# Replacements in an antibody Fv directed at ORF060

The target was ORF060 from Bacilli: MDTNKLKSKLVYNKIDPSTLLDSLKEKGINISKSSYYKRMRGEVEFSLSEIRSIADILELTPEEIMDIFFN

The starting Fv, with its heavy (H:) and light (L:) chains each numbered sequentially, was: VH: QVQLQQSGPGLVKPSQTLSLTCAISGDSVNSTGSIWNWIRQSPSRGLEWLGRITYYKRRKNDYALSVKSRITINPDTSKNQFSLQLNSVTPEDTAVYYCAREEISYYWAIDIWGQGTLVTVSS VL: DIQMTQSPSSLSASVGDRVTITCRASQTIIKLLAWYQQKPGKAPKLLIYAAKYLQSGVPSRFSGSGSGTDFTLTISSLQPEDFATYYCQQAFDPITFGQGTKVEIK

Predicted starting complex, target first:
């Protein structure tokens, strides 16, 4: 995962981590802040469900999805 | 041209295992951008997703909760195929079964479907 | 699970008519919605992906729109080959489909 590209998309959309996690919760995805930072450190992978929901929330293009999550 | 060709028996007895195979041409079963699904269709349930397999860094399987205890999806990279096994079938499993490709370049829409296989579960 | 409800369940129309089919999601979706055409005895065929993008080889009389919970498929001038059943699909987990809309030619 390219963490810097994901952070750049979050900053560009003016979304902090708690806002992202709240939006994921609205989609039925419950991730604690500690679990989120484990994913950002590469200790745990985002699931496909989490990736699809993040891609929808951030309106990512297919190229961005591949560059961020499937490198 | 990507094509999905299905094979397998169209008649299965209750309590036995339904087995189908999907052969892929024009793409690879281990392609990172593709997700390989089994979907079935019946008059009573419409289109119903059963499960998928992906090669995202490593092989992963996801199954619909309604069939999770009975379903297995396996790839065969040497034959460029993937299979469906559904154990302990009942007449409620009678449907047309489709293999299908999800593609990231189409925002995970299903862009290619197999031709379909009618599987009847009957004594 | 996200439930997808299509409207109408069936319709009859003449060649040249404008046809609109709606799909409502039980939860908000921004763009992960697809439309399929299925003719009797055939597999579904992708028409529209990400709510609005036309798949290669699909005639320009087909269009998709919507965001949030309400989505539409429009056929601007119905042709005889458009007699089919149409399905919407959301791509979250689990994948779910609408119940279908049968379009019959008068």
């Amino acid at each position: 995962m390219d963490t810097n590209k994901l952070k750049s998309k979050l900053v560009y959309n003016k979304i902090d981590p708690s806002t992202l996690l709240d939006s994921l919760k609205e989609k039925g995805i419950n991730i604690s802040k500690s679990s989120y930072y484990k994913r950002m450190r590469g200790e745990v992978e985002f699931s496909l469900s989490e990736i699809r929901s993040i891609a929808d929330i951030l309106e990512l293009t297919p190229e961005e999805i591949m560059d961020i999550f499937f490198n | 041209q990507v094509q999905l060709q299905q094979s397998g028996p169209g008649l299965v007895k209750p309590s036995q295992t339904l087995s189908l195979t999907c052969a892929i041409s024009g793409d690879s079963v281990n392609s990172t951008g593709s997700i390989w699904n089994w979907i079935r269709q019946s008059p009573s349930r419409g289109l119903e997703w059963l499960g998928r397999i992906t090669y995202y860094k490593r092989r992963k399987n996801d199954y619909a909760l309604s069939v999770k205890s009975r379903i297995t999806i396996n790839p065969d990279t040497s034959k460029n195929q993937f299979s469906l096994q559904l154990n302990s079938v009942t007449p409620e499993d009678t449907a047309v079964y489709y293999c299908a490709r999800e593609e990231i370049s189409y925002y995970w829409a299903i862009d290619i479907w197999g031709q379909g296989t009618l599987v009847t579960v009957s004594s | 699970d996200i439930q997808m409800t299509q409207s109408p369940s069936s319709l009859s129309a003449s060649v040249g008519d404008r046809v609109t089919i709606t799909c409502r999601a039980s939860q908000t979706i921004i763009k992960l919605l697809a439309w399929y055409q299925q003719k009797p005895g055939k597999a579904p065929k992708l028409l529209i992906y990400a709510a609005k993008y036309l798949q290669s080889g699909v005639p320009s009389r087909f269009s998709g729109s919507g965001s949030g919970t309400d989505f539409t498929l429009t056929i601007s001038s119905l042709q005889p080959e458009d007699f089919a059943t149409y399905y919407c699909q959301q791509a979250f987990d689990p994948i779910t489909f609408g119940q279908g809309t049968k379009v019959e030619i008068k």

All structures and all gains or losses in binding were predicted by computation, and none was checked by experiment.

## H:Y56L

The replacement H:Y56L in CDR-H2 was predicted to stabilize the complex. Tyrosine had rested against target residues I51 and F70 (target residues carry no prefix) and hydrogen-bonded to the F69 backbone. Leucine kept only F70, while nearby H:T54 gained L48. A smaller hydrophobic group may have fitted this patch more easily, although the contacts alone did not explain the gain. This mutant became the incumbent, the best design so far.

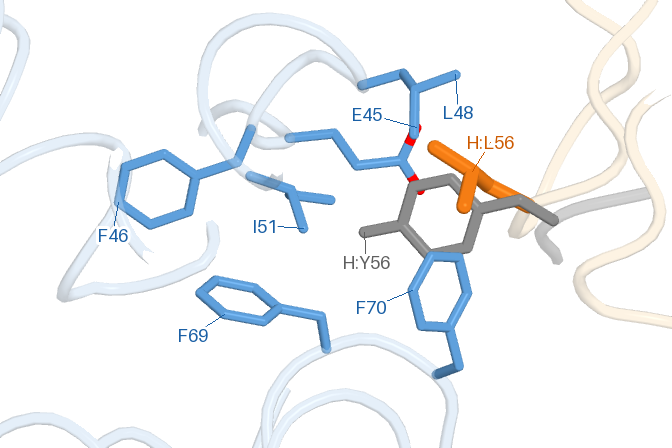
H:Y56L is shown with the old side chain in gray, the new one in orange and target residues, including I51, F69 and F70, in blue. Only one of the repeated predictions is pictured each time, with dashes for its possible hydrogen bonds; the description keeps to bonds found in a majority of the models.

## H:L56M, H:Y107T, L:I30L and L:F92L

Computed binding fell sharply when H:L56M, H:Y107T, L:I30L and L:F92L were combined. In the incumbent, H:L56 had touched F70, H:Y107 had covered T61 and P62, and both light-chain residues had met D56. The mutant could not be placed reliably on the target, and no single replacement could be blamed.

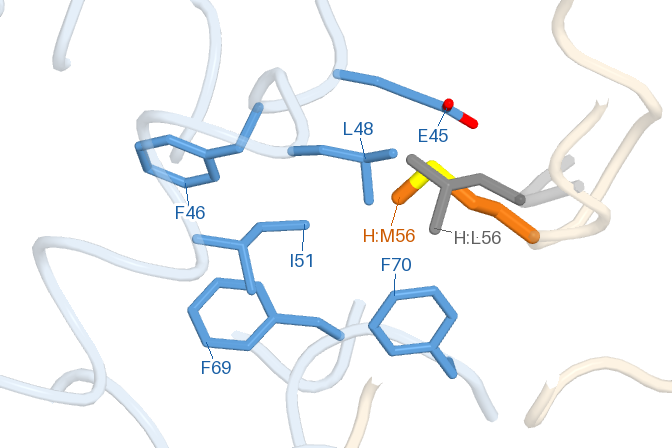
H:L56M is shown near target residues L48, I51 and F70.

## H:I35L

H:I35L in CDR-H1 was expected to hurt badly. Isoleucine had lain against L48, whereas leucine gave no dependable model of the complex. Because the two are isomers, side-chain shape probably mattered here as well as hydrophobicity.

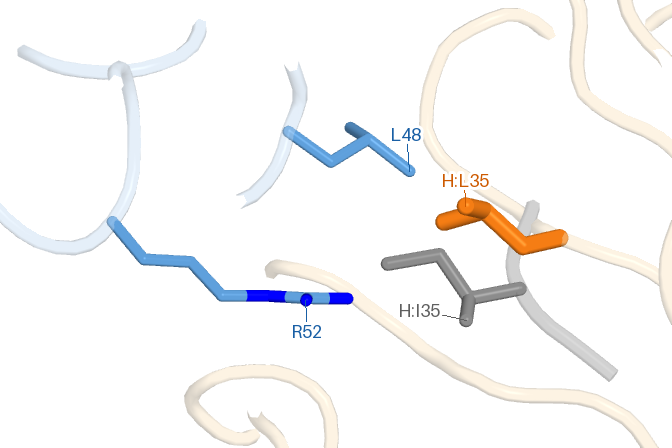
H:I35L appears beside target residues L48 and R52.

## H:L56K

The H:L56K mutant greatly underperformed the incumbent in silico. Leucine's contact with F70 disappeared, and lysine found no lasting partner. The Fv shifted, and H:T54 and H:W108 both lost L48. A charged side chain was probably a poor match for this nonpolar surface.

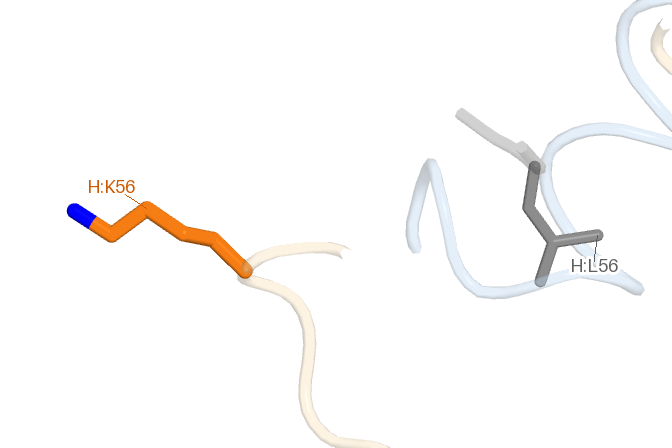
H:L56K is shown with the old binder laid onto the new pose and no target residue close enough to draw.

## H:W108G

H:W108G in CDR-H3 was predicted to destabilize the complex severely. Tryptophan had spanned target residues L48, I51, R52, A55 and I65, and with glycine no credible binding arrangement emerged. Removing the broad indole ring presumably hollowed out the center of the interface.

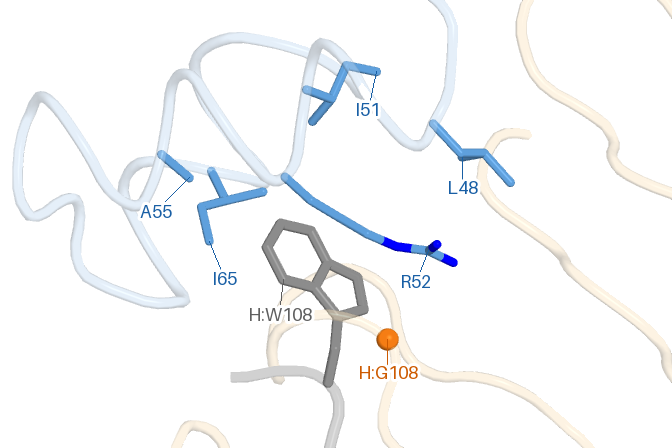
H:W108G is shown among target residues L48, I51, R52, A55 and I65.

## H:R52W and L:A91Y

Together, H:R52W and L:A91Y drove computed binding far down. H:R52 had touched L48 while sitting near the like charge of the target's own R52. Tryptophan removed that repulsion but made no persistent contact, and L:Y91 simply kept alanine's backbone hydrogen bond to target R52. The Fv moved, perhaps to accommodate the added bulk, and H:T54 lost L48 while H:I104 lost F70.

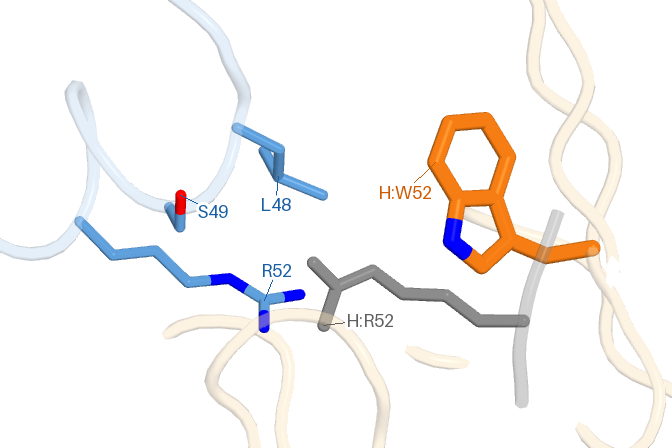
H:R52W appears with target residues L48, S49 and R52.

## H:T54W and H:I104V

With H:T54W and H:I104V, computed binding went up. Threonine had touched only L48, whereas tryptophan also reached S47 and F70. In CDR-H3, valine gave up isoleucine's contact with F70 but retained P62, I65 and M66. Elsewhere, H:K60 gained a salt bridge to E45. The larger ring may have covered the hydrophobic patch better, but neither replacement was tested alone. Both were carried forward in the new incumbent.

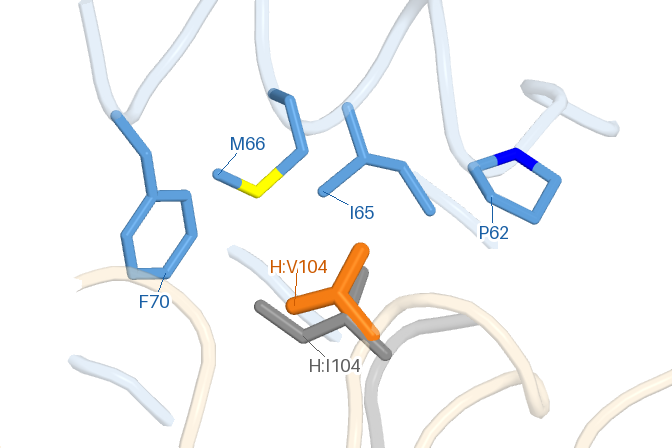
H:I104V is shown against target residues P62, I65, M66 and F70.

## H:R52F and H:K57H

The pair H:R52F and H:K57H was expected to hurt. Phenylalanine preserved the L48 contact without arginine's charge, while histidine exchanged lysine's contact with E45 for a hydrogen bond to the N71 backbone. Losing a positive charge beside E45 may have been costly, although the two effects were not separated.

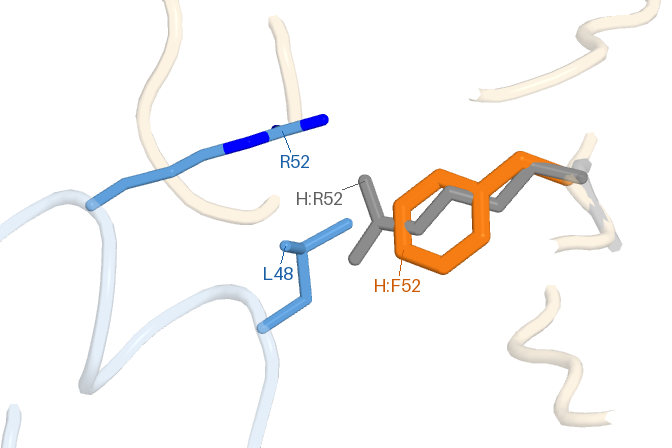
H:R52F is shown beside target residues L48 and R52.

## H:R52Y

H:R52Y left computed binding essentially unchanged, and the incumbent stayed. Like arginine, tyrosine lay against L48, but it brought no positive charge near target R52. An aromatic ring thus seemed tolerable here, and relieving the repulsion in this way offered no evident advantage.

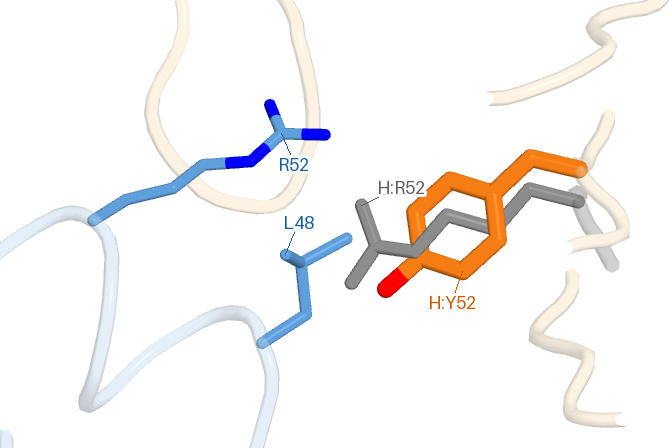
H:R52Y appears next to target residues L48 and R52.

## H:W54S and L:I30L

Combining H:W54S with L:I30L was predicted to destabilize the complex greatly. Serine retained none of tryptophan's contacts with S47, L48 and F70, and the salt bridge from H:K60 to E45 vanished. In CDR-L1, leucine still touched D56 but traded E59 for K27 and lost the backbone hydrogen bond to D56. The missing ring was a plausible cause, though an unproven one.

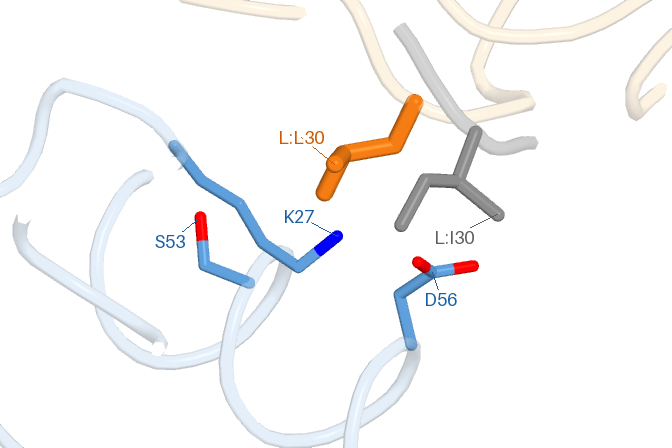
L:I30L is shown with target residues K27, S53 and D56, the old binder laid onto the new pose.

## H:R58G, L:I30V, L:K31S and L:L32Y

The mutant carrying H:R58G, L:I30V, L:K31S and L:L32Y underperformed by a wide margin in silico. H:R58 had lacked a regular partner, but each of the CDR-L1 residues had hydrogen-bonded to D56 through its backbone. Changing them together may have distorted that loop, although there was no trustworthy structure to inspect.

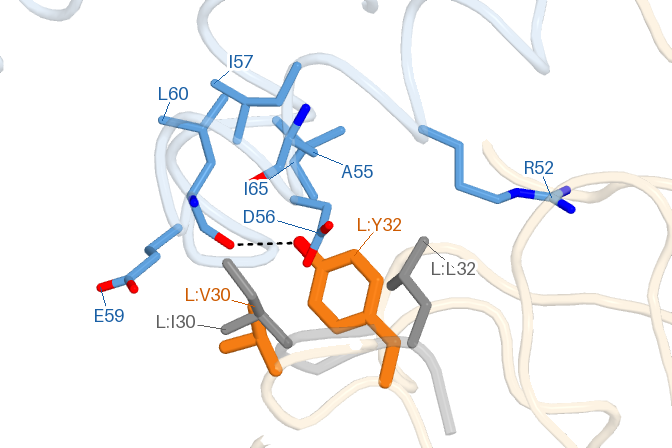
L:L32Y and L:I30V are shown near target residues R52, D56 and E59.

## H:I35F, H:R52I, L:I30L and L:F92S

The combination of H:I35F, H:R52I, L:I30L and L:F92S was expected to help. H:F35 kept isoleucine's contact with L48 and added F70, and H:W108 gained both. H:I52 only grazed L48 and target R52, but it removed the like-charge pairing.

L:L30 gave up E59 and the backbone hydrogen bond to D56, settling against K27, D56 and I57. In CDR-L3, phenylalanine had leaned on K27, S53 and D56, whereas serine hydrogen-bonded to K27 and S53. Both the nonpolar and the polar regions therefore seemed better matched, though this mutant alone could not apportion the credit. It became the incumbent.

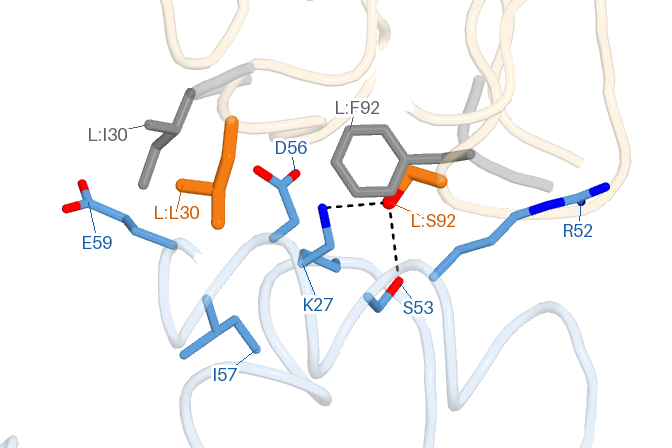
L:F92S and L:I30L appear with target residues K27, S53, D56 and I57.

## L:S92F

The reversion L:S92F lowered computed binding. Phenylalanine lay across target K27, R52, S53 and D56 but could not reproduce serine's side-chain hydrogen bonds. L:Q27 and L:T28 also lost packing around E26 and K27. This isolated change supported a contribution from serine in the incumbent, probably because a small hydroxyl group suited the polar surroundings.

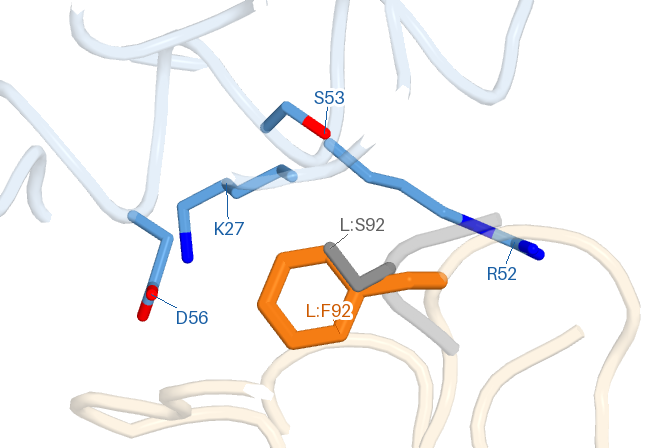
L:S92F is shown with target residues K27, R52, S53 and D56.

## H:Y107W and L:L32E

H:Y107W with L:L32E was predicted to destabilize the complex. Tryptophan retained P62 and added a hydrogen bond to the L60 backbone. Glutamate formed hydrogen bonds with D56, but it lost leucine's contact with target R52 and brought a negative charge close to that of D56. Repulsion may have outweighed the new bonds.

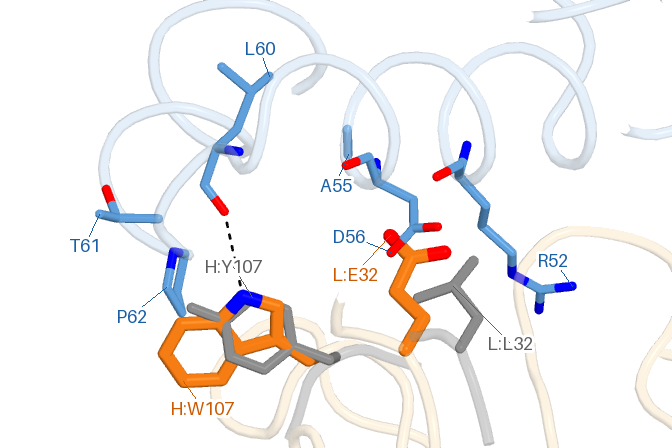
L:L32E and H:Y107W are shown near target residues R52, D56, L60 and P62.

## H:T32I

H:T32I in CDR-H1 performed on a par with the incumbent in silico and was not retained. Isoleucine touched M66 and F70 just as threonine had, so the extra hydrophobicity apparently added little.

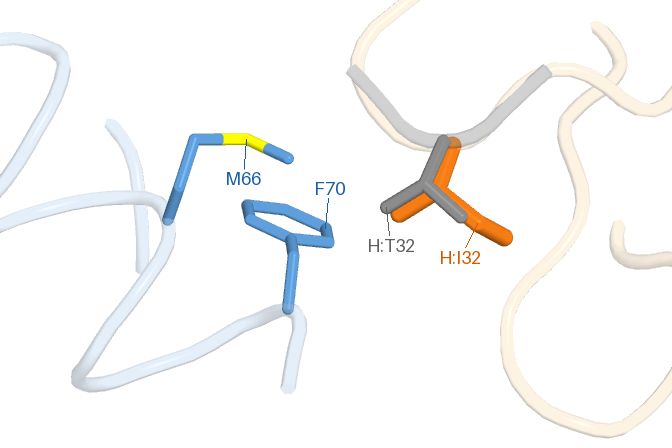
H:T32I appears beside target residues M66 and F70.

## H:V104I, H:Y107L, L:L32I and L:P94F

Computed binding went down with H:V104I, H:Y107L, L:L32I and L:P94F. H:I104 regained F70, H:L107 kept P62, and L:F94 pressed on S49, which proline had only brushed. L:I32 gained a backbone hydrogen bond to D56 but lost target R52, and H:W108 lost L48 and F70. The new contacts may have come at the expense of this central packing, though the responsible replacement remained unknown.

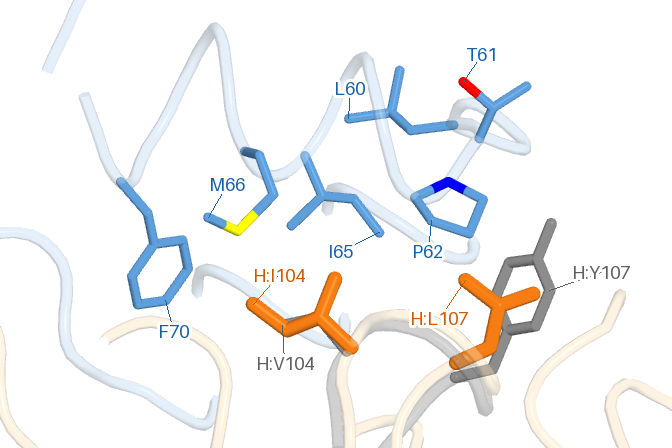
H:V104I and H:Y107L are shown with target residues P62, I65, M66 and F70.

## H:T32L

H:T32L was expected neither to help nor to hurt, so threonine stayed. Leucine only skimmed M66 and F70, against which threonine had packed, suggesting that close contact here counted for little.

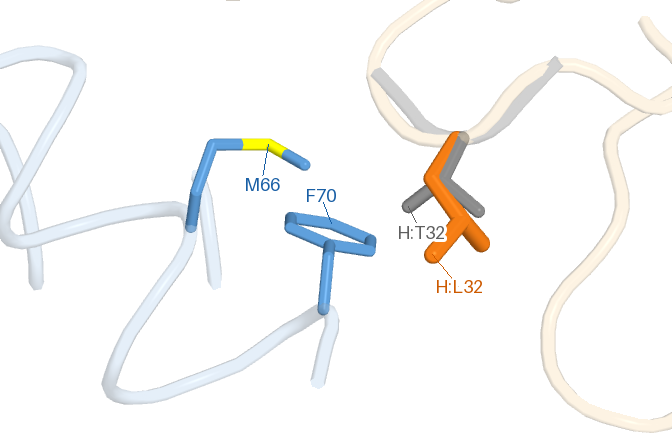
H:T32L is shown next to target residues M66 and F70.

## The resulting design and the target's preferences

The best design overall, with far better predicted binding than the start, carried H:I35F, H:R52I, H:T54W, H:Y56L, H:I104V, L:I30L and L:F92S: VH: QVQLQQSGPGLVKPSQTLSLTCAISGDSVNSTGSFWNWIRQSPSRGLEWLGIIWYLKRRKNDYALSVKSRITINPDTSKNQFSLQLNSVTPEDTAVYYCAREEVSYYWAIDIWGQGTLVTVSS VL: DIQMTQSPSSLSASVGDRVTITCRASQTILKLLAWYQQKPGKAPKLLIYAAKYLQSGVPSRFSGSGSGTDFTLTISSLQPEDFATYYCQQASDPITFGQGTKVEIK

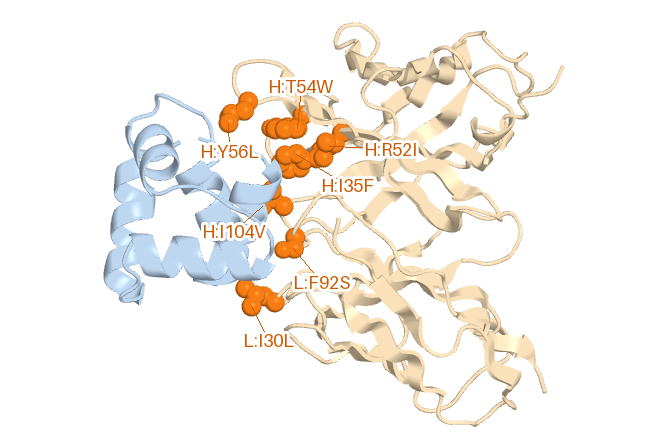
The whole complex is shown with the target in pale blue, the binder in pale orange and side chains that differ from the start as orange spheres.

The predictions favored hydrophobic coverage of target L48, I51, P62, I65, M66 and F70. H:W108 appeared central, supported by aromatic H:F35 and H:W54 and aliphatic H:L56 and H:V104, with H:Y107 on P62. The choices at H:35, H:54 and H:104 were supported only in combination with other replacements, while H:32 tolerated threonine, isoleucine or leucine.

Around this patch, the favored model matched polar groups. H:E102 formed a salt bridge with target R52, H:R58 and H:K60 paired with E45, and the small L:S92 hydrogen-bonded to K27 and S53. D56 was held by the L:K31 backbone and flanked by leucines at L:30 and L:32.

Single replacements argued against glycine at H:108, lysine at H:56, leucine at H:35 and phenylalanine at L:92. Combined replacements suggested, less firmly, avoiding a small side chain at H:54, an acidic one beside D56 and wholesale changes to CDR-L1.